Nanobody designs against a DUF4174 domain-containing protein

The surface covered by this nanobody consisted of a helical stretch, a neighbouring strand and nearby loops, with aliphatic side chains set among polar and charged ones. The target was a DUF4174 domain-containing protein from Bacteroidota, and the sequence used may represent a single domain.

Target sequence: MNYLKKILFALPLFGALLGSAQDLSKHKWENRLILLITDDENNSTFKSQIVEFRKDLTGLNERKLIIYQVMPGEYKTGLNGETKIKSSRLYKDYKKSDAGFEVVLLGLDGGVKLQQNELLSLEKLYATIDAMPMRRREIERK

Starting nanobody: QVQLVESGGGLVQPGRSLRLSCAASGYTVSKLNMAWYRQAPGKQRELVASITTDGSTNYADSVKGRFTISRDNGKNTVYLQMNSLKPEDTAVYYCNVLYIGYWGQGTQVTVSS

Modelled complex:
């Protein structure tokens, strides 16, 4: 694993790059990502989505899911919203509808695998991920 | 809701040992991939050690052979045994649920003569 070179030294590997590409490239082929995109932290669907995911932290953890909470001018990491970073790039790059909430699943390759503006159930999330070839290889190694 | 509370930090001389504890409540740590991170002043948080649900461990190169992560499922607690401490290990140490981002508030470790 080349993880020391990524954290290397407190320096970004590519120094001059910015925005969402830099923020997400470190996850490629290591983690799947969920972007919870909301215009307002009080949005009821966004809050329900957080509650849905808290029902099964083990299942999220086993699937290597990293969570971002994305707002128009900032994003936060995790289900609790830690590590606020001022940036509009994730919102601009991934928000596609006028709805106040969207959820986006990025696969290990960084590609969008699912995007919807209604609540994403754990059942649908897991069915989507568990059908992927790389997920089947993870399960076989157990 | 998951809560993580770190303890066991302090001031120690180089070459000495220290054991950090991370007491968890609200979820069973044996069902989560757990990690220790550290953050020195002016630096980004870095992964120090992780332990997966199946007991596999991983370590940063800078701590391999000196630090050991473990857990006690009966106490719902994750430990970091830190041997042969160096001034470079000085940092706030954080317990974390890997990937999904539940964090403790941290415990300070200072290695100084």
């Amino acid at each position: 694993m080349n993880y020391l070179k990524k954290i290397l030294f407190a320096l970004p590997l590519f120094g001059a790059l910015l925005g969402s590409a830099q923020d997400l490239s470190k996850h490629k082929w290591e983690n799947r990502l969920i972007l919870l995109i909301t215009d307002d932290e009080n949005n009821s669907t966004f809050k329900s989505q957080i509650v849905e995911f808290r029902k099964d932290l083990t299942g999220l953890n086993e699937r290597k899911l990293i969570i971002y909470q994305v707002m128009p001018g900032e994003y936060k990491t995790g289900l609790n919203g830690e590590t606020k970073i001022k940036s509009s790039r994730l919102y601009k790059d991934y928000k596609k509808s006028d709805a106040g909430f969207e959820v986006v699943l990025l696969g290990l390759d960084g590609g969008v695998k699912l995007q919807q503006n209604e609540l994403l159930s754990l059942e649908k999330l897991y069915a989507t991920i568990d059908a992927m070839p790389m997920r089947r290889r993870e399960i076989e190694r157990k | 809701q998951v809560q993580l509370v770190e303890s066991g930090g302090g001031l120690v001389q180089p070459g000495r040992s220290l054991r950090l504890s991370c007491a968890a409540s609200g979820y069973t740590v044996s069902k989560l991939n757990m990690a220790w991170y550290r953050q020195a002043p002016g630096k980004q948080r870095e992964l120090v050690a992780s332990i997966t649900t199946d007991g596999s461990t991983n370590y940063a190169d800078s701590v391999k052979g000196r630090f050991t992560i473990s857990r006690d499922n009966g106490k719902n607690t994750v430990y970091l045994q830190m041997n042969s401490l160096k001034p470079e290990d000085t940092a706030v140490y954080y317990c974390n649920v890997l990937y999904i981002g539940y964090w403790g508030q941290g415990t300070q470790v200072t290695v100084s003569s």

All structures and changes in binding were computed, not measured. Residues are numbered sequentially along each chain, without an antibody numbering scheme. Each design was made from, and compared with, the best one up to that point, called the parent sequence.

The first design carried Tyr27Ser/Tyr102Phe. Tyr27, in CDR1, lay against target Leu57 and hydrogen-bonded to Thr58 and the backbone of both residues. Tyr102, in CDR3, hydrogen-bonded to target Arg54 and rested on Leu57, Leu79 and Asn80. In the model, the pair made the binder less sticky toward the target. The binder shifted, with Ser27 keeping only a bond to Thr58 and Phe102 touching Arg54 and Leu57. Losing either the ring at 27 or the hydroxyl at 102 could have been responsible.

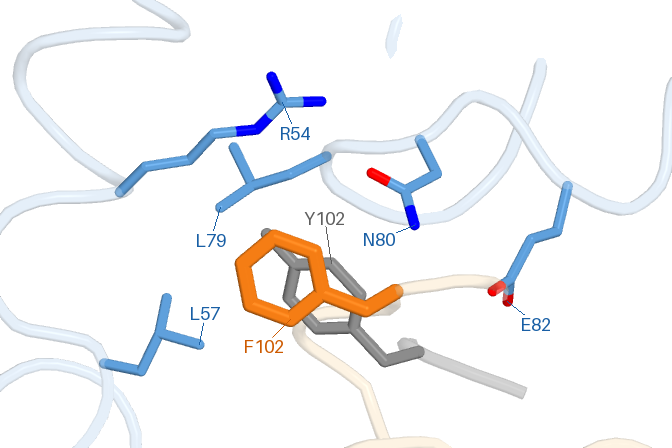
Tyr102Phe, with the old side chain in gray, the new one in orange, and target Arg54, Leu57, Leu79, Asn80 and Glu82 in blue. Each close-up shows one of several predicted models, with close polar atoms joined by dashes; the discussion ignores those that don't recur across predictions.

Asn58Phe changed a binder residue in CDR2 that had no steady contact with the target. The variant showed essentially unchanged predicted binding. Although the pose moved, the phenylalanine found no lasting partner either, and the edit was not kept.

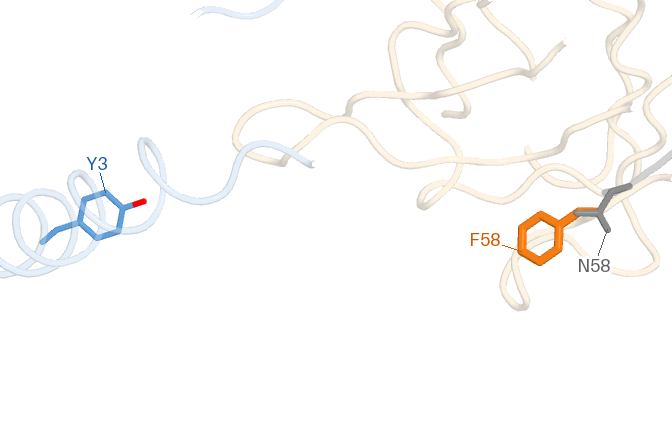
Asn58Phe, shown with target Tyr3.

Tyr27Lys/Leu98Gln replaced the tyrosine lying on target Leu57 and Thr58, along with a CDR3 leucine whose backbone hydrogen-bonded to target Asn61. In our computational screen, the pair was predicted to weaken binding greatly. The binder could no longer be placed with confidence. Lysine may be a poor substitute for a flat ring against the helix, but the effects of the two edits could not be separated.

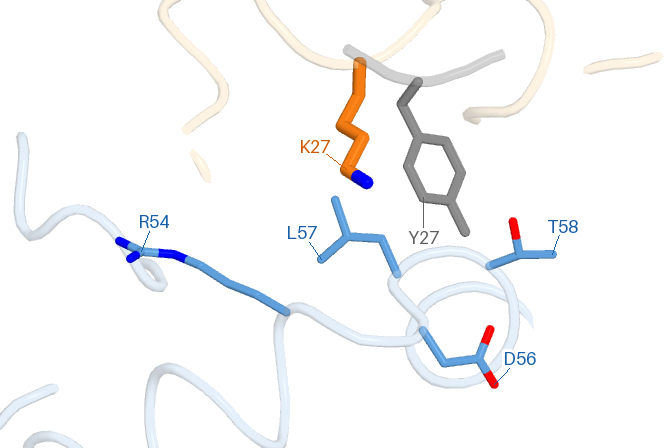
Tyr27Lys, shown with target Arg54, Asp56, Leu57 and Thr58.

Thr28Pro altered a CDR1 residue that made no persistent target contact. With this edit, binding was expected to be better, and the design became the parent sequence. Proline made no steady contact either, so the contacts did not explain the gain. Its ring restricts the backbone and might have steadied the loop beside the binder's Tyr27.

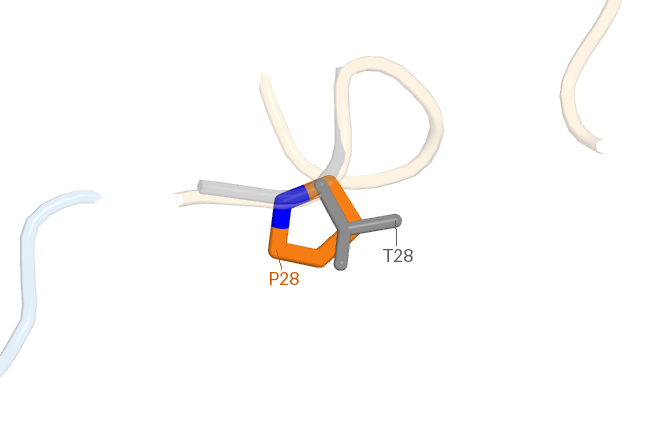
Thr28Pro, with no target residue near enough to be drawn.

Leu32Lys replaced a CDR1 leucine that sat against target Leu57 and Asn61. As modelled, the edit rendered the binder far less sticky. No reliable bound arrangement emerged, plausibly because a charged amine is costly to shield from water beside the target's leucine.

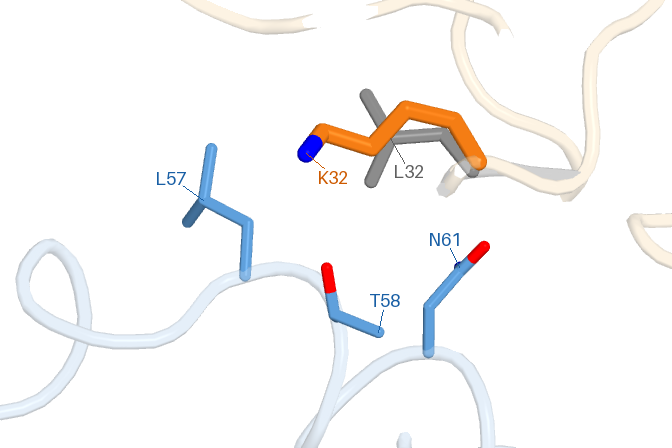
Leu32Lys overlaid on the parent pose, with target Leu57, Thr58 and Asn61.

Tyr99Val/Gly101Thr edited CDR3, where Tyr99 lay across target Asn31, Lys64 and Ile66, and Gly101 only grazed target Gly78 and Glu82. The variant showed much poorer computed binding, and its position on the target was uncertain. Valine lacks the reach of tyrosine, while threonine needs more room and allows fewer backbone shapes than glycine. Either could have unsettled the loop.

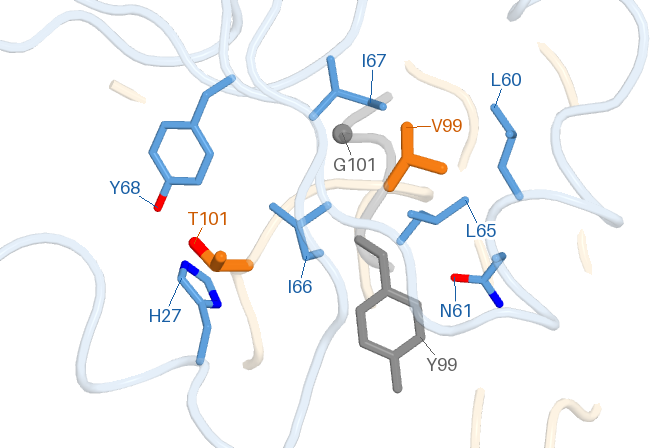
Tyr99Val/Gly101Thr, shown with target residues including Leu60, Asn61, Leu65, Ile66 and Ile67.

Ser56Asn exchanged a CDR2 residue with no regular partner on the target. Our screen predicted that it would leave binding about the same. The asparagine was likewise unengaged, which probably explained the lack of effect, and serine was retained.

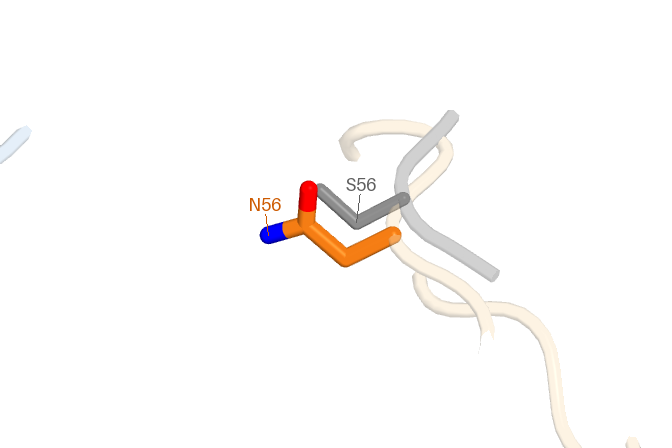
Ser56Asn, with no target residue within drawing distance.

Tyr102Asn changed the residue that bonded to target Arg54 and leaned on Leu57, Leu79 and Asn80. With this edit, binding was expected to be far poorer. The model gave no dependable complex. Asparagine can form hydrogen bonds, but it was probably too short and polar to span the target's helix and loop as the ring had.

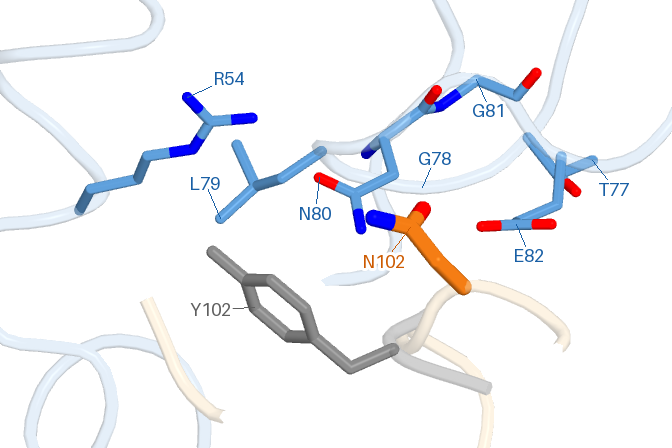
Tyr102Asn overlaid on the parent pose, with target Arg54 and the stretch from Thr77 to Glu82.

Leu32Phe put an aromatic ring in place of the leucine touching target Leu57 and Asn61. In the prediction, this made the binder much less sticky, and it could not be docked convincingly. Hydrophobic character alone therefore seemed insufficient here, and the ring may have been too bulky for the space against the helix.

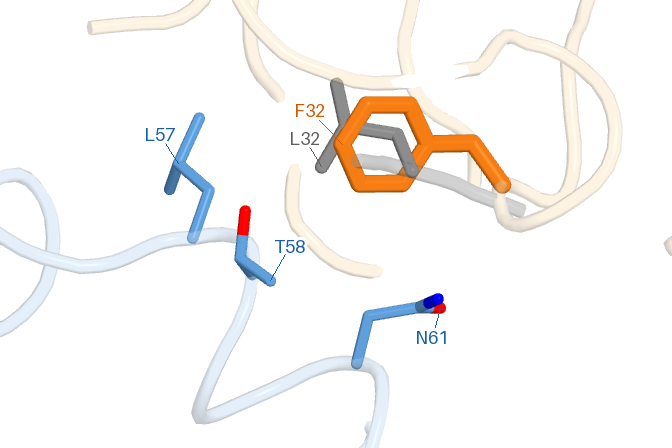
Leu32Phe, shown with target Leu57, Thr58 and Asn61.

Tyr27Asp replaced the tyrosine that both rested on and hydrogen-bonded to target Leu57 and Thr58. The variant showed far poorer predicted binding. Aspartate preserved the hydrogen bonds but lost the ring's packing and brought a negative charge close to target Asp56. Elsewhere, despite some new packing, binder Lys31 lost its bond to target Thr58, and binder Asn33 and Leu98 lost bonds to target Asn61. Charge repulsion and the missing ring probably both contributed.

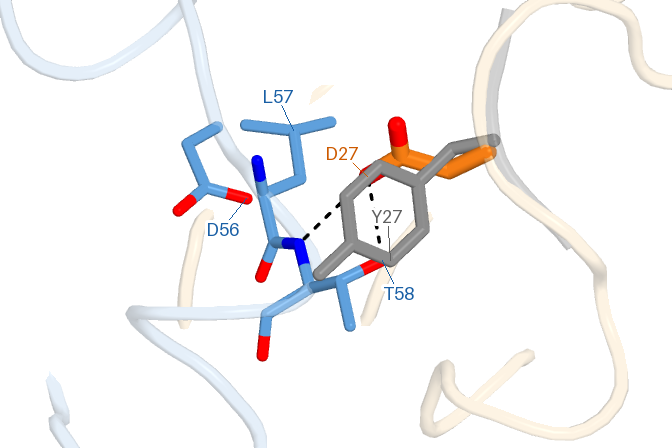
Tyr27Asp, with the parent binder overlaid on the new pose beside target Asp56, Leu57 and Thr58.

Asn33Asp/Ile100Leu edited CDR1 and CDR3 together. Asn33 touched target Asn61 and hydrogen-bonded to it through backbone and side chain. Ile100 lay on target Leu57 and Leu60 and made a backbone-to-backbone hydrogen bond with Leu79. In our screen, the pair was predicted to strengthen binding, and it joined Thr28Pro in the parent sequence. Asp33 gave up the side-chain bond but kept its other contacts, while Leu100 retained those of isoleucine and also reached Asn61. Leucine branches farther from the backbone and may have fitted the helix better, although neither edit was tested alone.

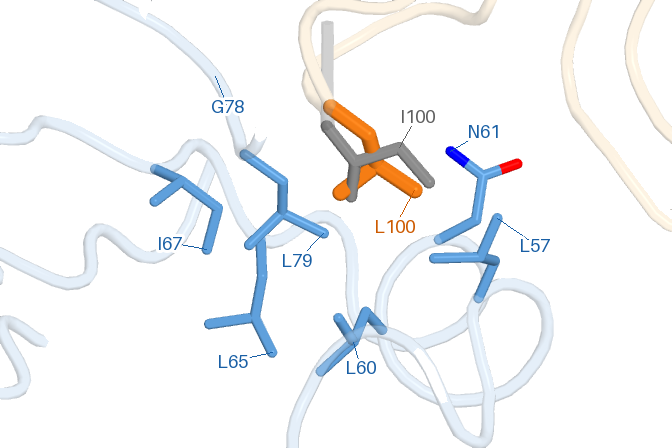
Ile100Leu, shown with target residues including Leu57, Leu60, Asn61 and Leu79.

Leu98Arg changed a residue that engaged target Asn61 only through its backbone. With this edit, binding was expected to be comparable, and the parent sequence stayed as it was. Arginine made the same backbone bond, suggesting that the leucine side chain contributed little directly.

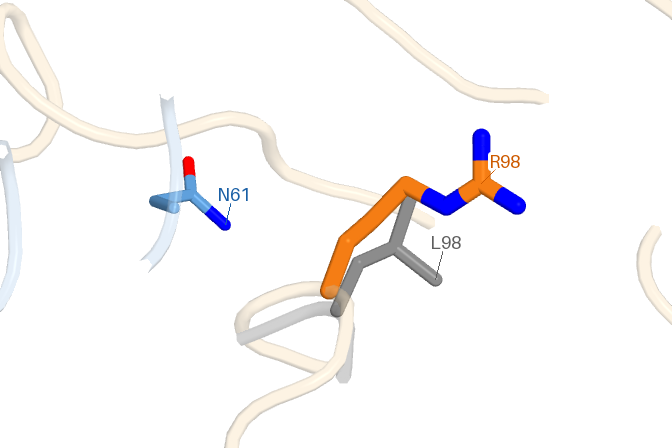
Leu98Arg, shown with target Asn61.

Leu100Lys replaced the leucine that nestled against target Leu57, Leu60 and Asn61 and bonded to the backbone of Leu79. The edit left the modelled binder far less sticky, with no trustworthy placement. The likely cause was a charge introduced into a largely hydrophobic patch.

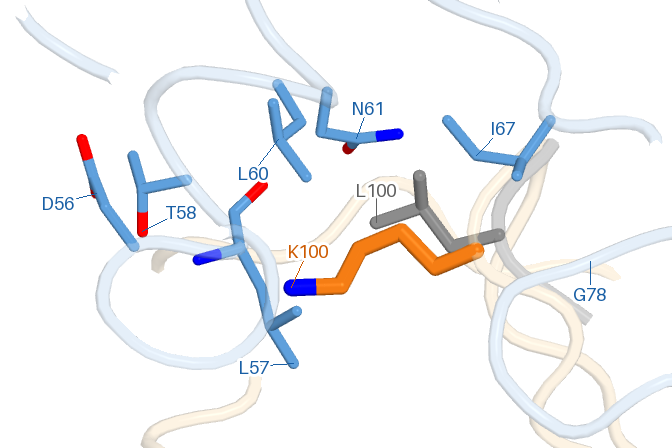
Leu100Lys overlaid on the parent pose, with target residues including Leu57, Leu60, Asn61 and Ile67.

Leu32Asn/Asp33Leu swapped the polarity of adjacent CDR1 residues. Leu32 touched target Leu57 and Asn61, while Asp33 lay against Asn61 and bonded to it through the backbone. The variant showed much poorer computed binding, and its contacts could not be assigned reliably. Loss of the leucine at 32 would fit the earlier results there, but the edit at 33 may also have mattered.

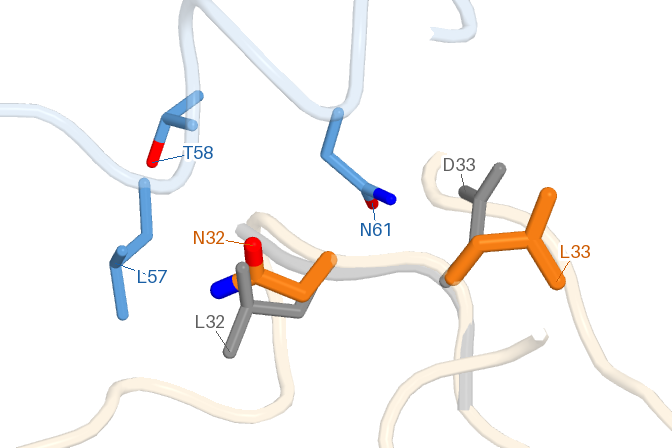
Leu32Asn/Asp33Leu overlaid on the parent pose, with target Leu57, Thr58 and Asn61.

Pro28Thr/Leu98Tyr restored threonine at a position without steady target contact and changed the leucine whose backbone bonded to target Asn61. Our screen predicted that the pair would weaken binding sharply. Thr28 remained unengaged and Tyr98 kept the backbone bond, while binder Tyr99 lost touch with target Lys64. These small changes hardly explained so large a drop. Removing the proline probably cost something, and the new ring may have disturbed CDR3.

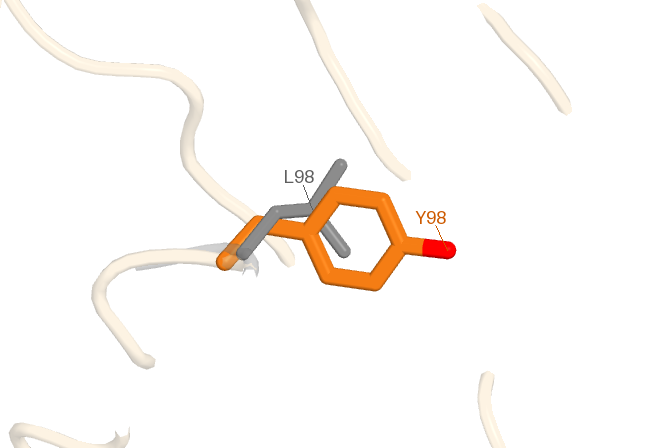
Leu98Tyr, with no target residue close enough to appear.

Leu100Ala/Gly101Pro altered the leucine lying on target Leu57, Leu60 and Asn61 and the glycine that brushed target Gly78, Asn80 and Glu82. With these edits, binding was expected to be much poorer. No well-defined complex was obtained. Alanine would cover less of the hydrophobic patch, and proline could have distorted the backbone that paired with target Leu79.

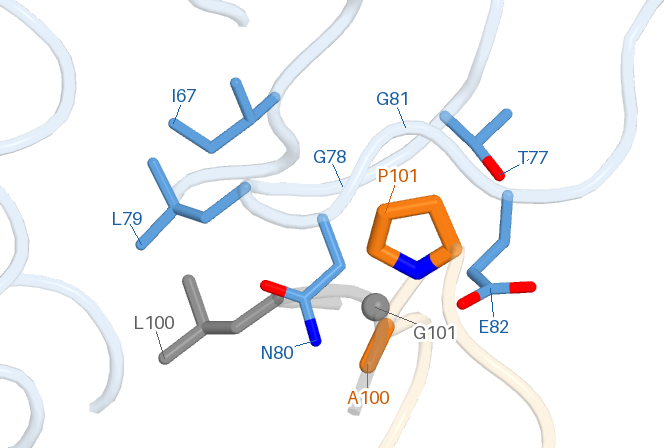
Leu100Ala/Gly101Pro overlaid on the parent pose, with target Ile67 and the stretch from Thr77 to Glu82.

Leu100Val shortened the same side chain on target Leu57, Leu60 and Asn61. In the model, the binder was about as sticky as before, and the edit was not adopted. Valine's packing was limited to Leu60, but its backbone bond to target Leu79 survived. The pose shifted, with binder Tyr99 reaching target Asn61 and binder Tyr102 regaining a hydrogen bond to target Arg54 that the parent sequence lacked. These contacts may have made up for the smaller side chain.

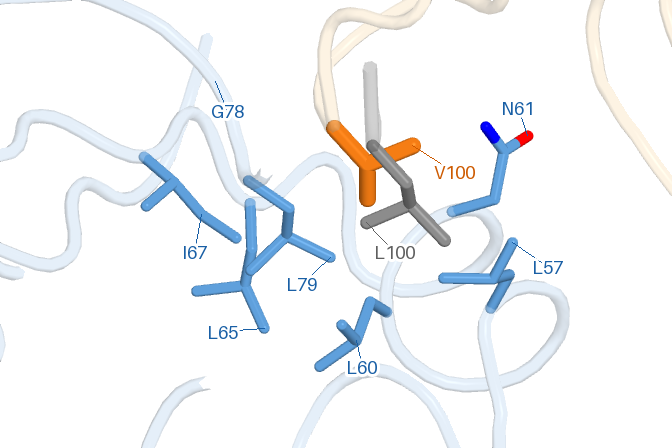
Leu100Val, shown with target residues including Leu57, Leu60, Asn61 and Leu79.

Tyr27Phe/Leu32Ala changed the tyrosine hydrogen-bonded to target Leu57 and Thr58 and the leucine resting on target Leu57 and Asn61. The variant showed far poorer predicted binding and had no credible bound pose. Phenylalanine lacks the hydrogen-bonding hydroxyl and alanine offers little packing surface, so either edit could have loosened the hold of CDR1 on the helix.

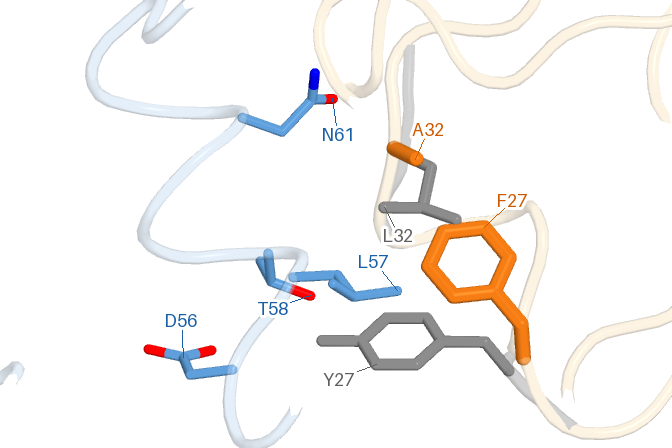
Tyr27Phe/Leu32Ala overlaid on the parent pose, with target Asp56, Leu57, Thr58 and Asn61.

The best design overall carried Thr28Pro/Asn33Asp/Ile100Leu. It was predicted to bind far better than the starting nanobody, with moderate confidence in its modelled interface.

Final nanobody: QVQLVESGGGLVQPGRSLRLSCAASGYPVSKLDMAWYRQAPGKQRELVASITTDGSTNYADSVKGRFTISRDNGKNTVYLQMNSLKPEDTAVYYCNVLYLGYWGQGTQVTVSS

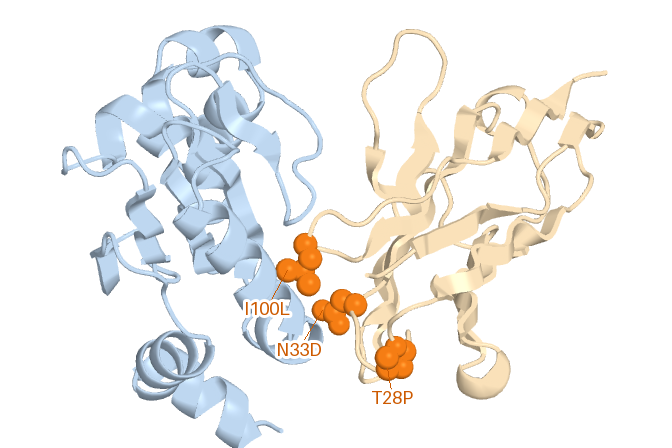
The whole final complex, with the target in pale blue, the binder in pale orange and the side chains changed by Thr28Pro/Asn33Asp/Ile100Leu as orange spheres.

Taken together, the predictions favored a binder that covered target Leu57 and Leu60 with well-fitted hydrophobic side chains and hydrogen-bonded to Thr58, Asn61 and the backbone of Leu79. In the binder's CDR1, that meant tyrosine at 27, proline at 28 and leucine at 32, with aspartate at 33 supported only in combination with Ile100Leu. In CDR3, it meant a branched aliphatic residue at 100, where leucine and valine performed alike, and tyrosine at 102. Tyr99 and Gly101 also appeared worth keeping, though they were changed only in paired edits. Binder position 98 bonded through its backbone and accepted arginine, and the CDR2 edits made little difference. The predictions argued against lysine at binder positions 32 or 100, phenylalanine at 32, a short polar side chain at 102, and an acidic residue at 27 beside target Asp56.